# Designing a minibinder for an Afipia thiol:disulfide interchange protein-like protein

The target is a thiol:disulfide interchange protein-like protein from Afipia, possibly a single domain of it.

Target sequence: MLRLGFARAAVIARGVKIGPISSIEGYGAALRTSSTISRFALVEIGADWCEFCQIITERILPNPEVAELLAQMALIRIDVTSMSESNKKLLTSLAVDGPPTVFVSDTHTGREYPKTRSVGSFDAESLITRLQHFAR

Starting binder sequence: SEMREGLEWMADRALERLKRSGRDDAARAAEALLGVWREAEEMVEAQRSLTPEERRELLRELREHLIRRYYELAA

Predicted structure:
């Protein structure tokens, strides 16, 4: 069995996506997993029927500057394609009214960092501005 | 459909936020629902996998939901 010692840690931090998450319990586990990688997680709420959610996934997050910043963070993906009762409870607990929504969470406490939330459409430049405070 | 249920829940959330704010008279409820309708209409129109007939049917179902919620809040 090959172990990815120091290189594995860097690879895990770079581009690690956790999810899809669809329950409070799953979100809690994702935060605990993320806390072993970074203090900060970008939390993304999306759905397959949400057009801008595809733009976030296909254009905004892959933007080279955004990807560089995200390499130093965990990415937690909450999937509300099915608006199940567990998803409704999760979104309510996060004060999220629907997709798309993104924010930065503290992986140790689960608290959202103020002024990091975007609801609806945004561009890569505005996301870069918000993420700069959490990357080094 | 999953899209319809998601959009209906978003409408329910908008009304719950209005109710919690203590500004839940009928005129404000109408404005909140019109805002939700505009957002839903944009999402439905942007959905590339829907035919024009599917869009019209989905919008009709959403309109019925919004009208029902309006009467519930106005009561």
């Amino acid at each position: 069995m090959l172990r990815l010692g120091f290189a594995r840690a860097a690879v895990i931090a770079r581009g690690v996506k956790i999810g899809p998450i669809s329950s409070i319990e799953g979100y809690g586990a994702a935060l605990r997993t993320s806390s072993t990688i970074s203090r900060f997680a970008l939390v993304e709420i999306g759905a397959d029927w949400c057009e801008f959610c595809q733009i976030i996934t296909e254009r905004i997050l892959p933007n080279p500057e955004v990807a560089e910043l995200l390499a130093q963070m965990a990415l937690i993906r909450i999937d509300v394609t099915s608006m199940s009762e567990s998803n409704k409870k999760l979104l309510t607990s996060l004060a999220v009214d629907g997709p798309p929504t993104v924010f930065v969470s503290d992986t140790h406490t689960g608290r959202e960092y103020p002024k990091t939330r975007s609801v609806g459409s945004f561009d890569a430049e505005s996301l870069i501005t918000r993420l700069q405070h959490f990357a080094r | 459909s999953e899209m319809r249920e998601g959009l209906e829940w978003m409408a329910d959330r908008a009304l719950e936020r209005l109710k919690r704010s203590g500004r839940d008279d009928a005129a404000r409820a109408a404005e909140a629902l019109l805002g939700v309708w505009r957002e839903a209409e944009e999402m439905v129109e942007a959905q590339r996998s829907l035919t024009p007939e599917e869009r019209r049917e989905l919008l009709r179902e959403l309109r019925e939901h919004l009208i029902r919620r309006y009467y519930e809040l106005a009561a």

All structures and binding effects described here are computed, and however reasonable they look, none has been measured.

## Trial 1. Position 71

The first change is tyrosine 71 to arginine, in the binder's third helix, where the tyrosine makes no lasting contact with the target. The change is predicted to be neutral. Arg71 also stays clear of the target, which probably explains the indifference. The starting design remains the running best.

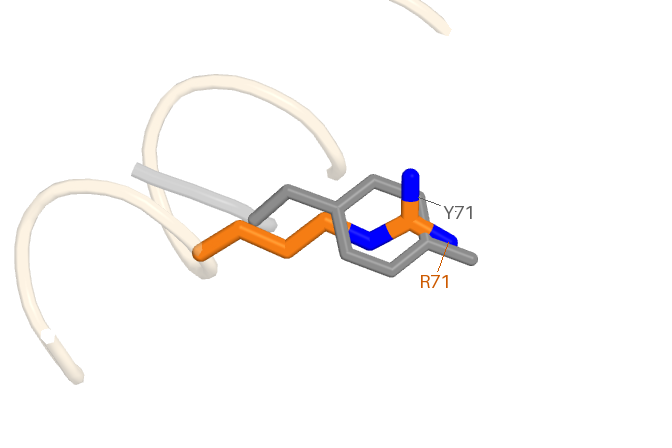
Tyrosine 71 to arginine, with the old side chain gray and the new one orange; target residues, blue in these close-ups, are too distant to appear here. In every panel, a dashed line is a polar contact in that particular model; the discussion ignores those that don't recur across predictions.

## Trial 2. Position 3

Met3, in the binder's first helix, rests against the target's Trp49. Changing methionine 3 to leucine is expected to hurt, and the methionine stays. Leu3 still meets Trp49, so no lost contact explains the result. A shorter, branched side chain may simply fit the indole ring less well.

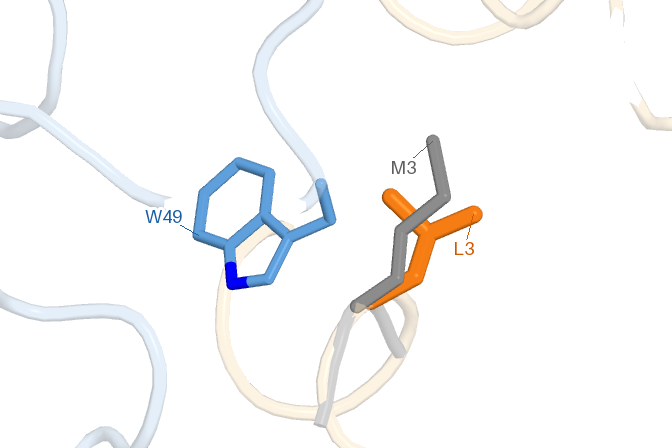
Methionine 3 to leucine, beside the target's Trp49.

## Trial 3. Position 2

Next comes glutamate 2 to threonine, at a first-helix position that lies against the target's Thr81. Predicted binding is weaker, so the change is dropped. Thr2 only grazes the target's Trp49 and Thr81, suggesting that it lacks the reach of glutamate.

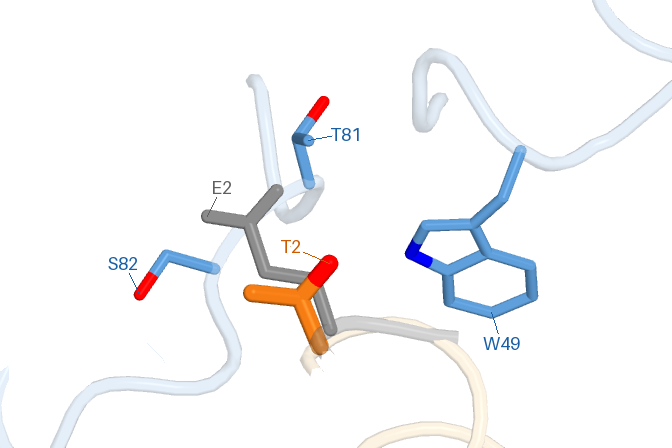
Glutamate 2 to threonine, with the target's Trp49, Thr81 and Ser82.

## Trial 4. Position 13

Arg13, also in the first helix, lies along the target's Asp97 and forms a salt bridge with it. Arginine 13 to aspartate is predicted to be strongly deleterious, and the arginine is retained. The variant cannot be placed reliably on the target. The likely cause is charge reversal: a carboxylate cannot replace the salt bridge and would repel Asp97.

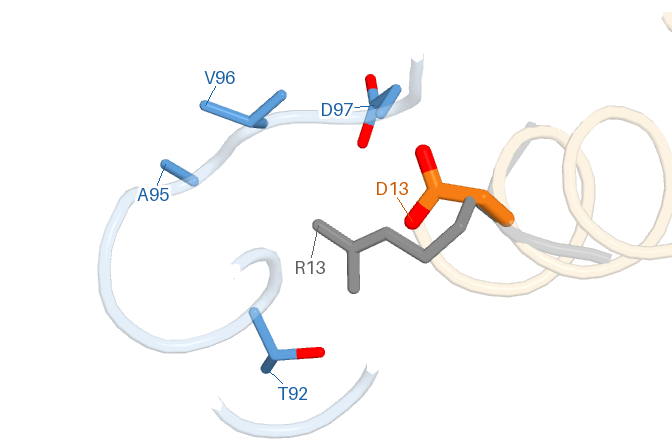
Arginine 13 to aspartate, with the variant superimposed on the earlier pose near the target's Thr92, Ala95, Val96 and Asp97.

## Trial 5. Position 46

Alanine 46 to glycine removes a methyl group from the binder's second helix, where the alanine touches the target's Glu51. Predicted binding is essentially unchanged. Gly46 scarcely reaches Glu51, so this small contact seems to contribute little. The running best keeps its alanine.

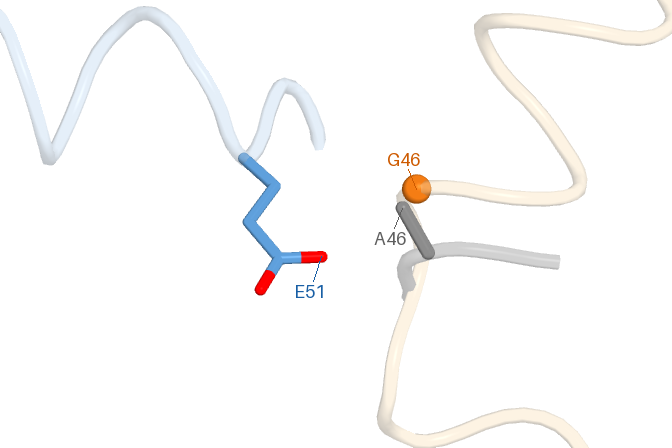
Alanine 46 to glycine, beside the target's Glu51.

## Trial 6. Position 63

Arg63, in the third helix, has no persistent partner on the target. Changing arginine 63 to leucine is predicted to be beneficial, and the variant becomes the running best.

Leu63 settles against the target's Trp49, and the binder shifts its pose. The binder's Arg60 gains a hydrogen bond to the target's Gln54, and its Glu64 gains one to the backbone of Glu51. Its Trp9 trades packing against the target's Asp97 for a hydrogen bond to that residue's backbone, while its Ala46 leaves Glu51. A hydrophobic partner for the Trp49 ring plausibly helps draw the third helix into the interface.

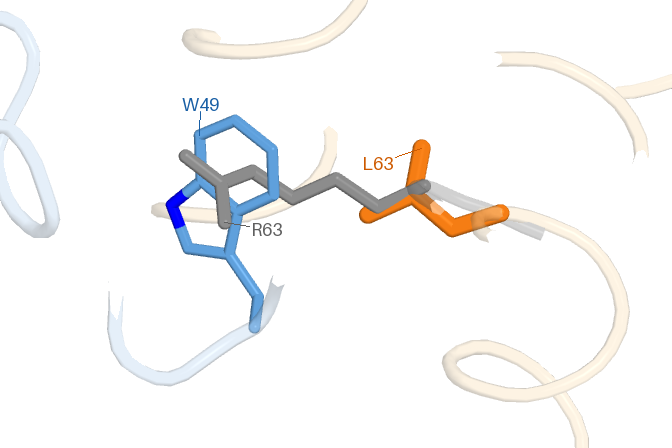
Arginine 63 to leucine, with the old binder superimposed on the new pose beside the target's Trp49.

## Trial 7. Position 3

In the new pose, the binder's Met3 still contacts the target's Trp49. This trial changes methionine 3 to phenylalanine. The predicted effect is strongly negative, and the change is discarded. No dependable model of the complex emerges. Aromatic rings often pair well, but a rigid phenyl group may not fit where a flexible methionine does.

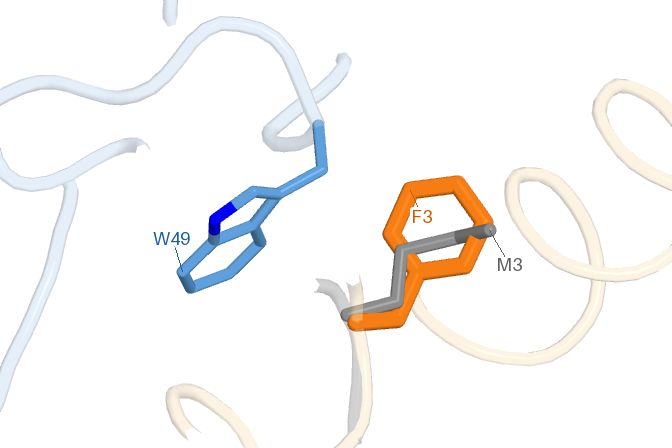
Methionine 3 to phenylalanine, near the target's Trp49.

## Trial 8. Position 6

Glycine 6 to isoleucine adds a side chain to the first helix at a point that just brushes the target's Trp49 and Met83. The change is expected to hurt, so Gly6 stays.

Ile6 does contact the target's Trp49, Met83 and Pro99, and new contacts appear elsewhere, including a hydrogen bond from the binder's Glu2 to the target's Ser82. However, the binder's Met3 and Met10 both lose Trp49, and its Arg60 loses the bond to Gln54. The added bulk appears to displace packing that is worth more than it supplies.

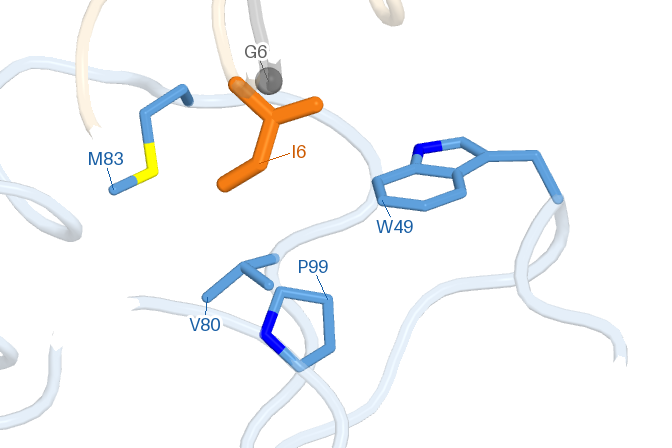
Glycine 6 to isoleucine, among the target's Trp49, Val80, Met83 and Pro99.

## Trial 9. Position 3

Methionine 3 to threonine puts a small polar residue at the binder's contact with the target's Trp49. Predicted binding is much weaker, and the running best stands.

Thr3 still touches Trp49. Some packing is gained elsewhere, but the binder's Trp9 and Arg60 lose their hydrogen bonds to the target's Asp97 backbone and Gln54. Leucine, phenylalanine and threonine all fall short here, which suggests a need for methionine's long, unbranched shape.

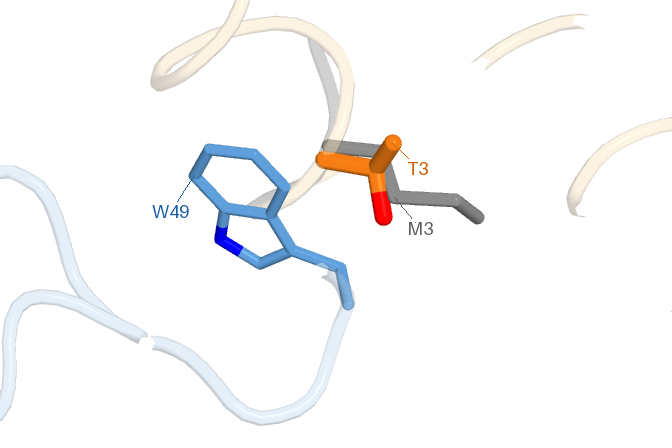
Methionine 3 to threonine, beside the target's Trp49.

## Trial 10. Positions 10, 17, 60 and 71

This trial combines methionine 10 to leucine, arginine 17 to asparagine, arginine 60 to glutamine and tyrosine 71 to proline. In the running best, Met10 lies on the target's Trp49, Arg17 forms a salt bridge with Asp97, and Arg60 hydrogen-bonds to Gln54 and the Asp48 backbone. Tyr71, now within the interface, hydrogen-bonds to the backbone of the target's Gly98 and Pro99 and rests on Pro99, Val119 and Gly120.

The set is predicted to be highly deleterious and is not kept. The binder's placement becomes uncertain. Asparagine cannot form the salt bridge, and proline tends to disrupt helices, but no single change can be blamed.

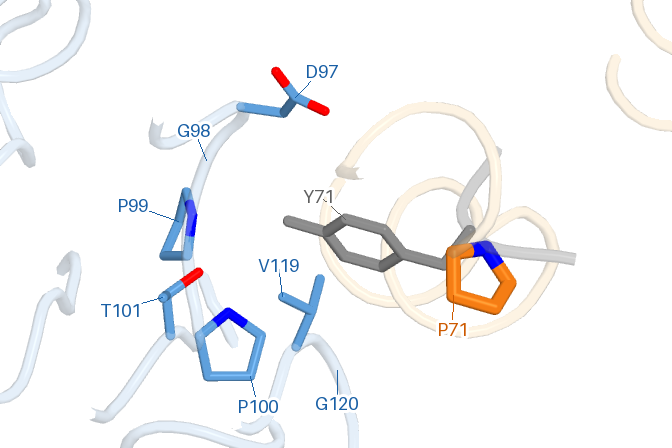
Tyrosine 71 to proline, with the variant superimposed on the earlier pose near the target's Asp97 to Thr101, Val119 and Gly120.

## Trial 11. Position 64

Glu64, in the third helix, touches the target's Glu51 and hydrogen-bonds to its backbone, bringing like charges close together. With glutamate 64 to asparagine, predicted binding is stronger, and this design becomes the running best.

Asn64 keeps both interactions with Glu51 and adds a hydrogen bond to the backbone of the target's Trp49. The neutral amide probably helps by removing repulsion while both donating and accepting hydrogen bonds.

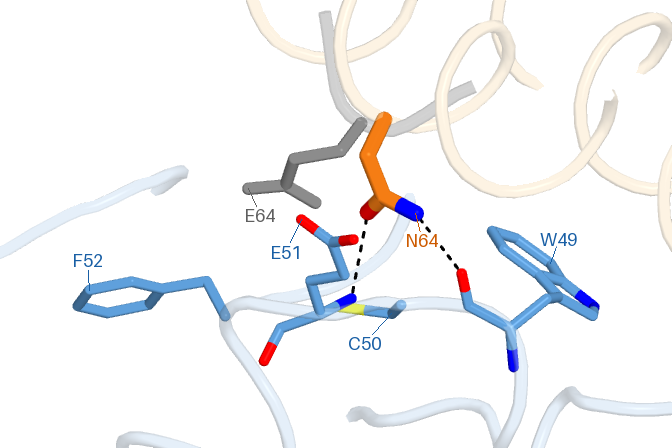
Glutamate 64 to asparagine, with the target's Trp49, Cys50, Glu51 and Phe52.

## Trial 12. Positions 2, 43, 63 and 71

The changes are glutamate 2 to aspartate, methionine 43 to leucine, leucine 63 to alanine and tyrosine 71 to arginine. Beforehand, Glu2 touches the target's Thr81, Leu63 covers Trp49, and Tyr71 engages Gly98, Pro99, Val119 and Gly120. Met43, in the second helix, has no stable target contact.

Together they are expected to hurt greatly, and none is carried forward. Asp2 touches the target's Thr81 and Ser82, while Leu43 stays out of contact. Arg71 lies on Val119 and Gly120 and hydrogen-bonds to Thr101 and the backbone of Gly98 and Pro100. Ala63 no longer reaches Trp49, and the binder's Trp9 loses its bond to the Asp97 backbone. Given trial 6, the missing leucine is a plausible cause, though its effect is not isolated here.

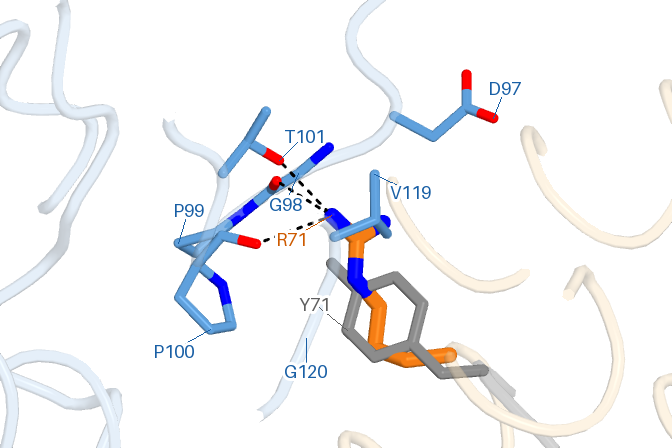
Tyrosine 71 to arginine, with the target's Asp97 to Thr101, Val119 and Gly120.

## Trial 13. Positions 2, 9, 61 and 71

Here the changes are glutamate 2 to glutamine, tryptophan 9 to asparagine, glutamate 61 to phenylalanine and tyrosine 71 to phenylalanine. Trp9, in the first helix, sits against the target's Met83, Lys88 and Leu91 and hydrogen-bonds to the Asp97 backbone. Glu2 and Tyr71 have the contacts described in trial 12, and Glu61, in the third helix, has no regular partner.

The predicted effect is sharply negative, with no trustworthy pose, so the running best is unchanged. Asn9 offers little surface to a largely hydrophobic patch, and Phe71 lacks tyrosine's hydrogen-bonding hydroxyl. Either loss could contribute.

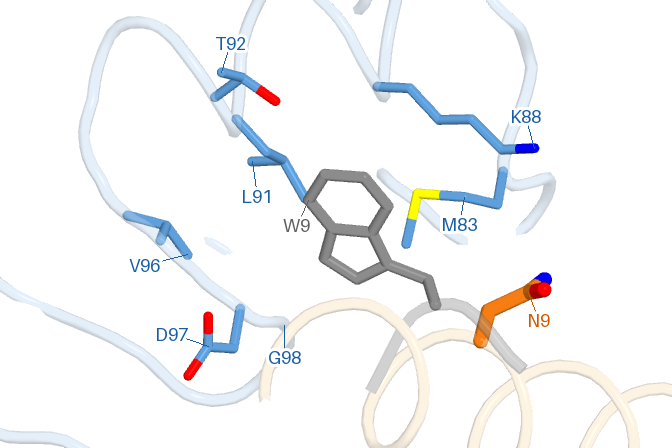
Tryptophan 9 to asparagine, near the target's Met83, Lys88, Leu91, Thr92 and Val96 to Gly98.

## Trial 14. Positions 5, 9, 10 and 64

This variant carries glutamate 5 to phenylalanine, tryptophan 9 to lysine, methionine 10 to arginine and asparagine 64 to arginine. In the first helix, Glu5 skims the target's Met83, Trp9 occupies the patch around Met83 and Leu91, and Met10 lightly touches Asp97 to Pro99. Asn64 bonds to the backbone of the target's Trp49 and Glu51.

Predicted binding is far weaker, and the set is dropped. The complex cannot be modelled with confidence. Lys9 would bring positive charge near the target's Lys88, and Arg64 may be too long to reproduce the asparagine's bonds, but these effects cannot be separated from the others.

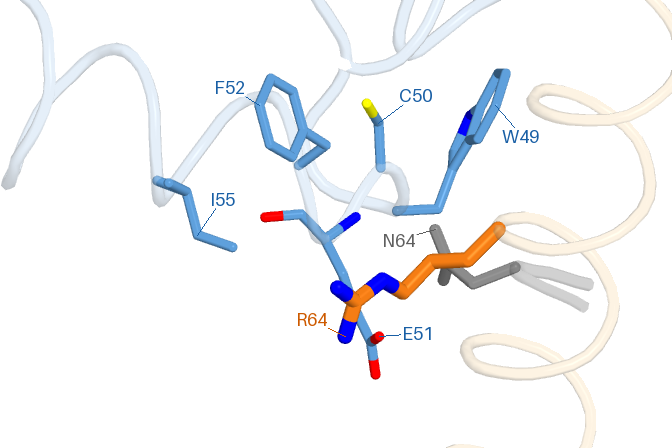
Asparagine 64 to arginine, with the variant superimposed on the earlier pose near the target's Trp49 to Phe52 and Ile55.

## Trial 15. Positions 3, 5, 61 and 63

Methionine 3 to tyrosine and leucine 63 to phenylalanine alter residues that contact the target's Trp49. They come with glutamate 5 to aspartate, at the fringe of the target's Met83, and glutamate 61 to phenylalanine, outside the interface.

The combination is predicted to be strongly deleterious and is not adopted. Tyr3 and Phe63 both still touch Trp49, Asp5 still skims Met83, and Phe61 finds no partner, so the contacts do not explain the result. A poor fit of rings around Trp49 would agree with trial 7.

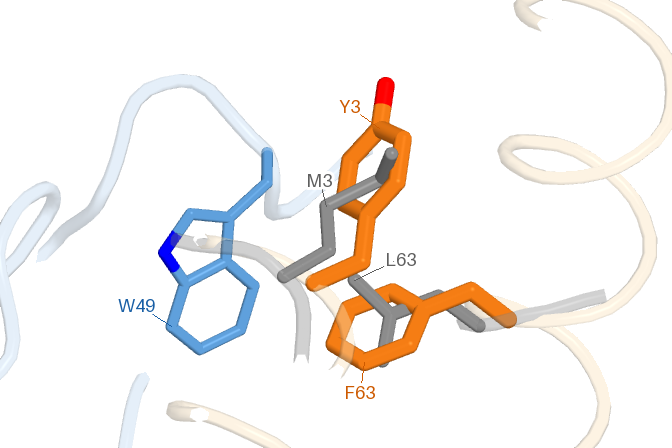
Methionine 3 to tyrosine and leucine 63 to phenylalanine, around the target's Trp49.

## Trial 16. Position 9

Tryptophan 9 to histidine shrinks the binder ring that contacts the target's Met83, Lys88, Leu91 and Asp97 backbone. The change is predicted to be neutral, and the running best keeps Trp9. His9 holds on to Met83 and Lys88 but loses Leu91 and the hydrogen bond. Apparently a smaller ring suffices and that bond is dispensable.

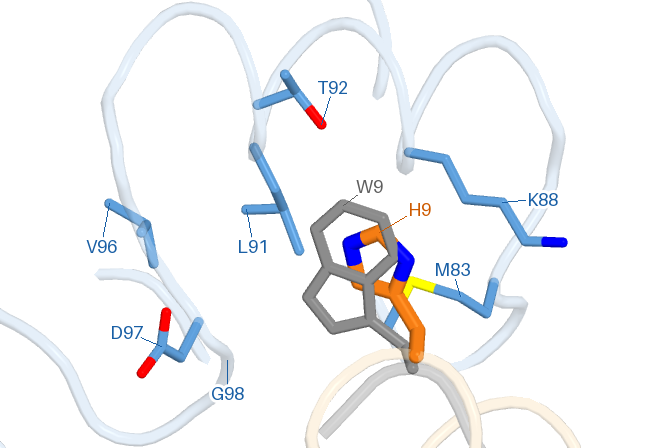
Tryptophan 9 to histidine, with the target's Met83, Lys88, Leu91, Thr92 and Val96 to Gly98.

## Trial 17. Positions 9, 60, 67 and 71

The changes are tryptophan 9 to phenylalanine and, in the third helix, arginine 60 to lysine, isoleucine 67 to methionine and tyrosine 71 to arginine. Trp9 and Tyr71 have the contacts described earlier. Arg60 by now only brushes the target's Asp48, Trp49, Glu51 and Gln54, and Ile67 rests on Trp49.

The set is expected to help, and it becomes the running best. Phe9 lies against the target's Met83, Lys88, Leu91 and Asp97. Lys60 contacts Trp49 and Glu51, and Met67 extends from Trp49 to Cys50 and Pro99. Arg71 keeps Val119 and Gly120 but gives up Pro99 and the tyrosine's backbone bonds. Fuller packing around Trp49 may outweigh the lost hydrogen bonds, although the credit belongs to the set as a whole.

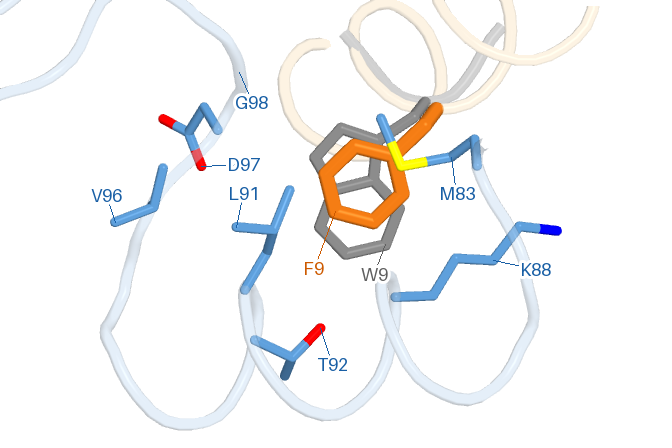
Tryptophan 9 to phenylalanine, with the target's Met83, Lys88, Leu91, Thr92 and Val96 to Gly98.

## The resulting design

The design from trial 17 is the best overall. Its modelled interface is confident, and its predicted binding is much stronger than that of the starting design. It carries Leu63 from trial 6, Asn64 from trial 11, and Phe9, Lys60, Met67 and Arg71 from trial 17.

Final binder sequence: SEMREGLEFMADRALERLKRSGRDDAARAAEALLGVWREAEEMVEAQRSLTPEERRELLKELLNHLMRRYRELAA

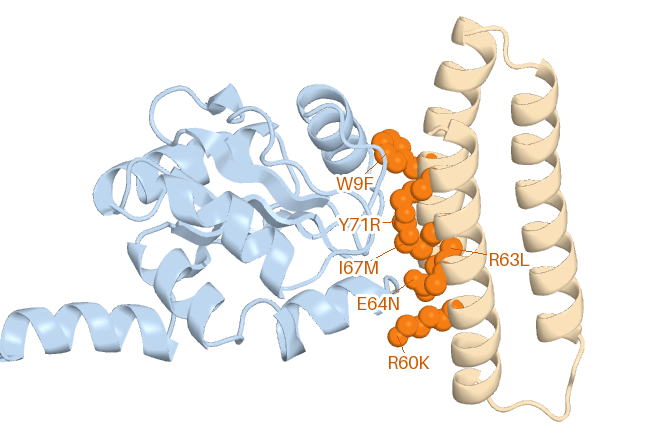
The final complex, with the target pale blue, the binder pale orange and the side chains that differ from the start shown as orange spheres.

## What the target wants from a binder

The predictions favor surrounding the target's Trp49 with aliphatic side chains from the binder's first and third helices. Methionine at 3 and leucine at 63 have the most direct support, and Met67 and Lys60 join them in the best design. Near the target's Glu51, the favored residue at binder position 64 is a neutral asparagine that bonds to the backbone.

The target's Asp97 calls for positive charge, supplied by the binder's Arg13 and Arg17, with only Arg13 tested alone. The patch formed by the target's Met83, Lys88 and Leu91 accepts a ring at binder position 9, whether tryptophan, histidine or phenylalanine. At the edges, the binder's Glu2 is preferred to threonine against Thr81, and its position 71 covers Val119 and Gly120 with either tyrosine or arginine.

The predictions argue against acidic side chains facing the target's Asp97 or Glu51, branched or aromatic replacements for the binder's Met3, and isoleucine's bulk in place of its Gly6. They also caution against judging a change by its own contacts, since a side chain can touch more of the target while displacing its neighbours.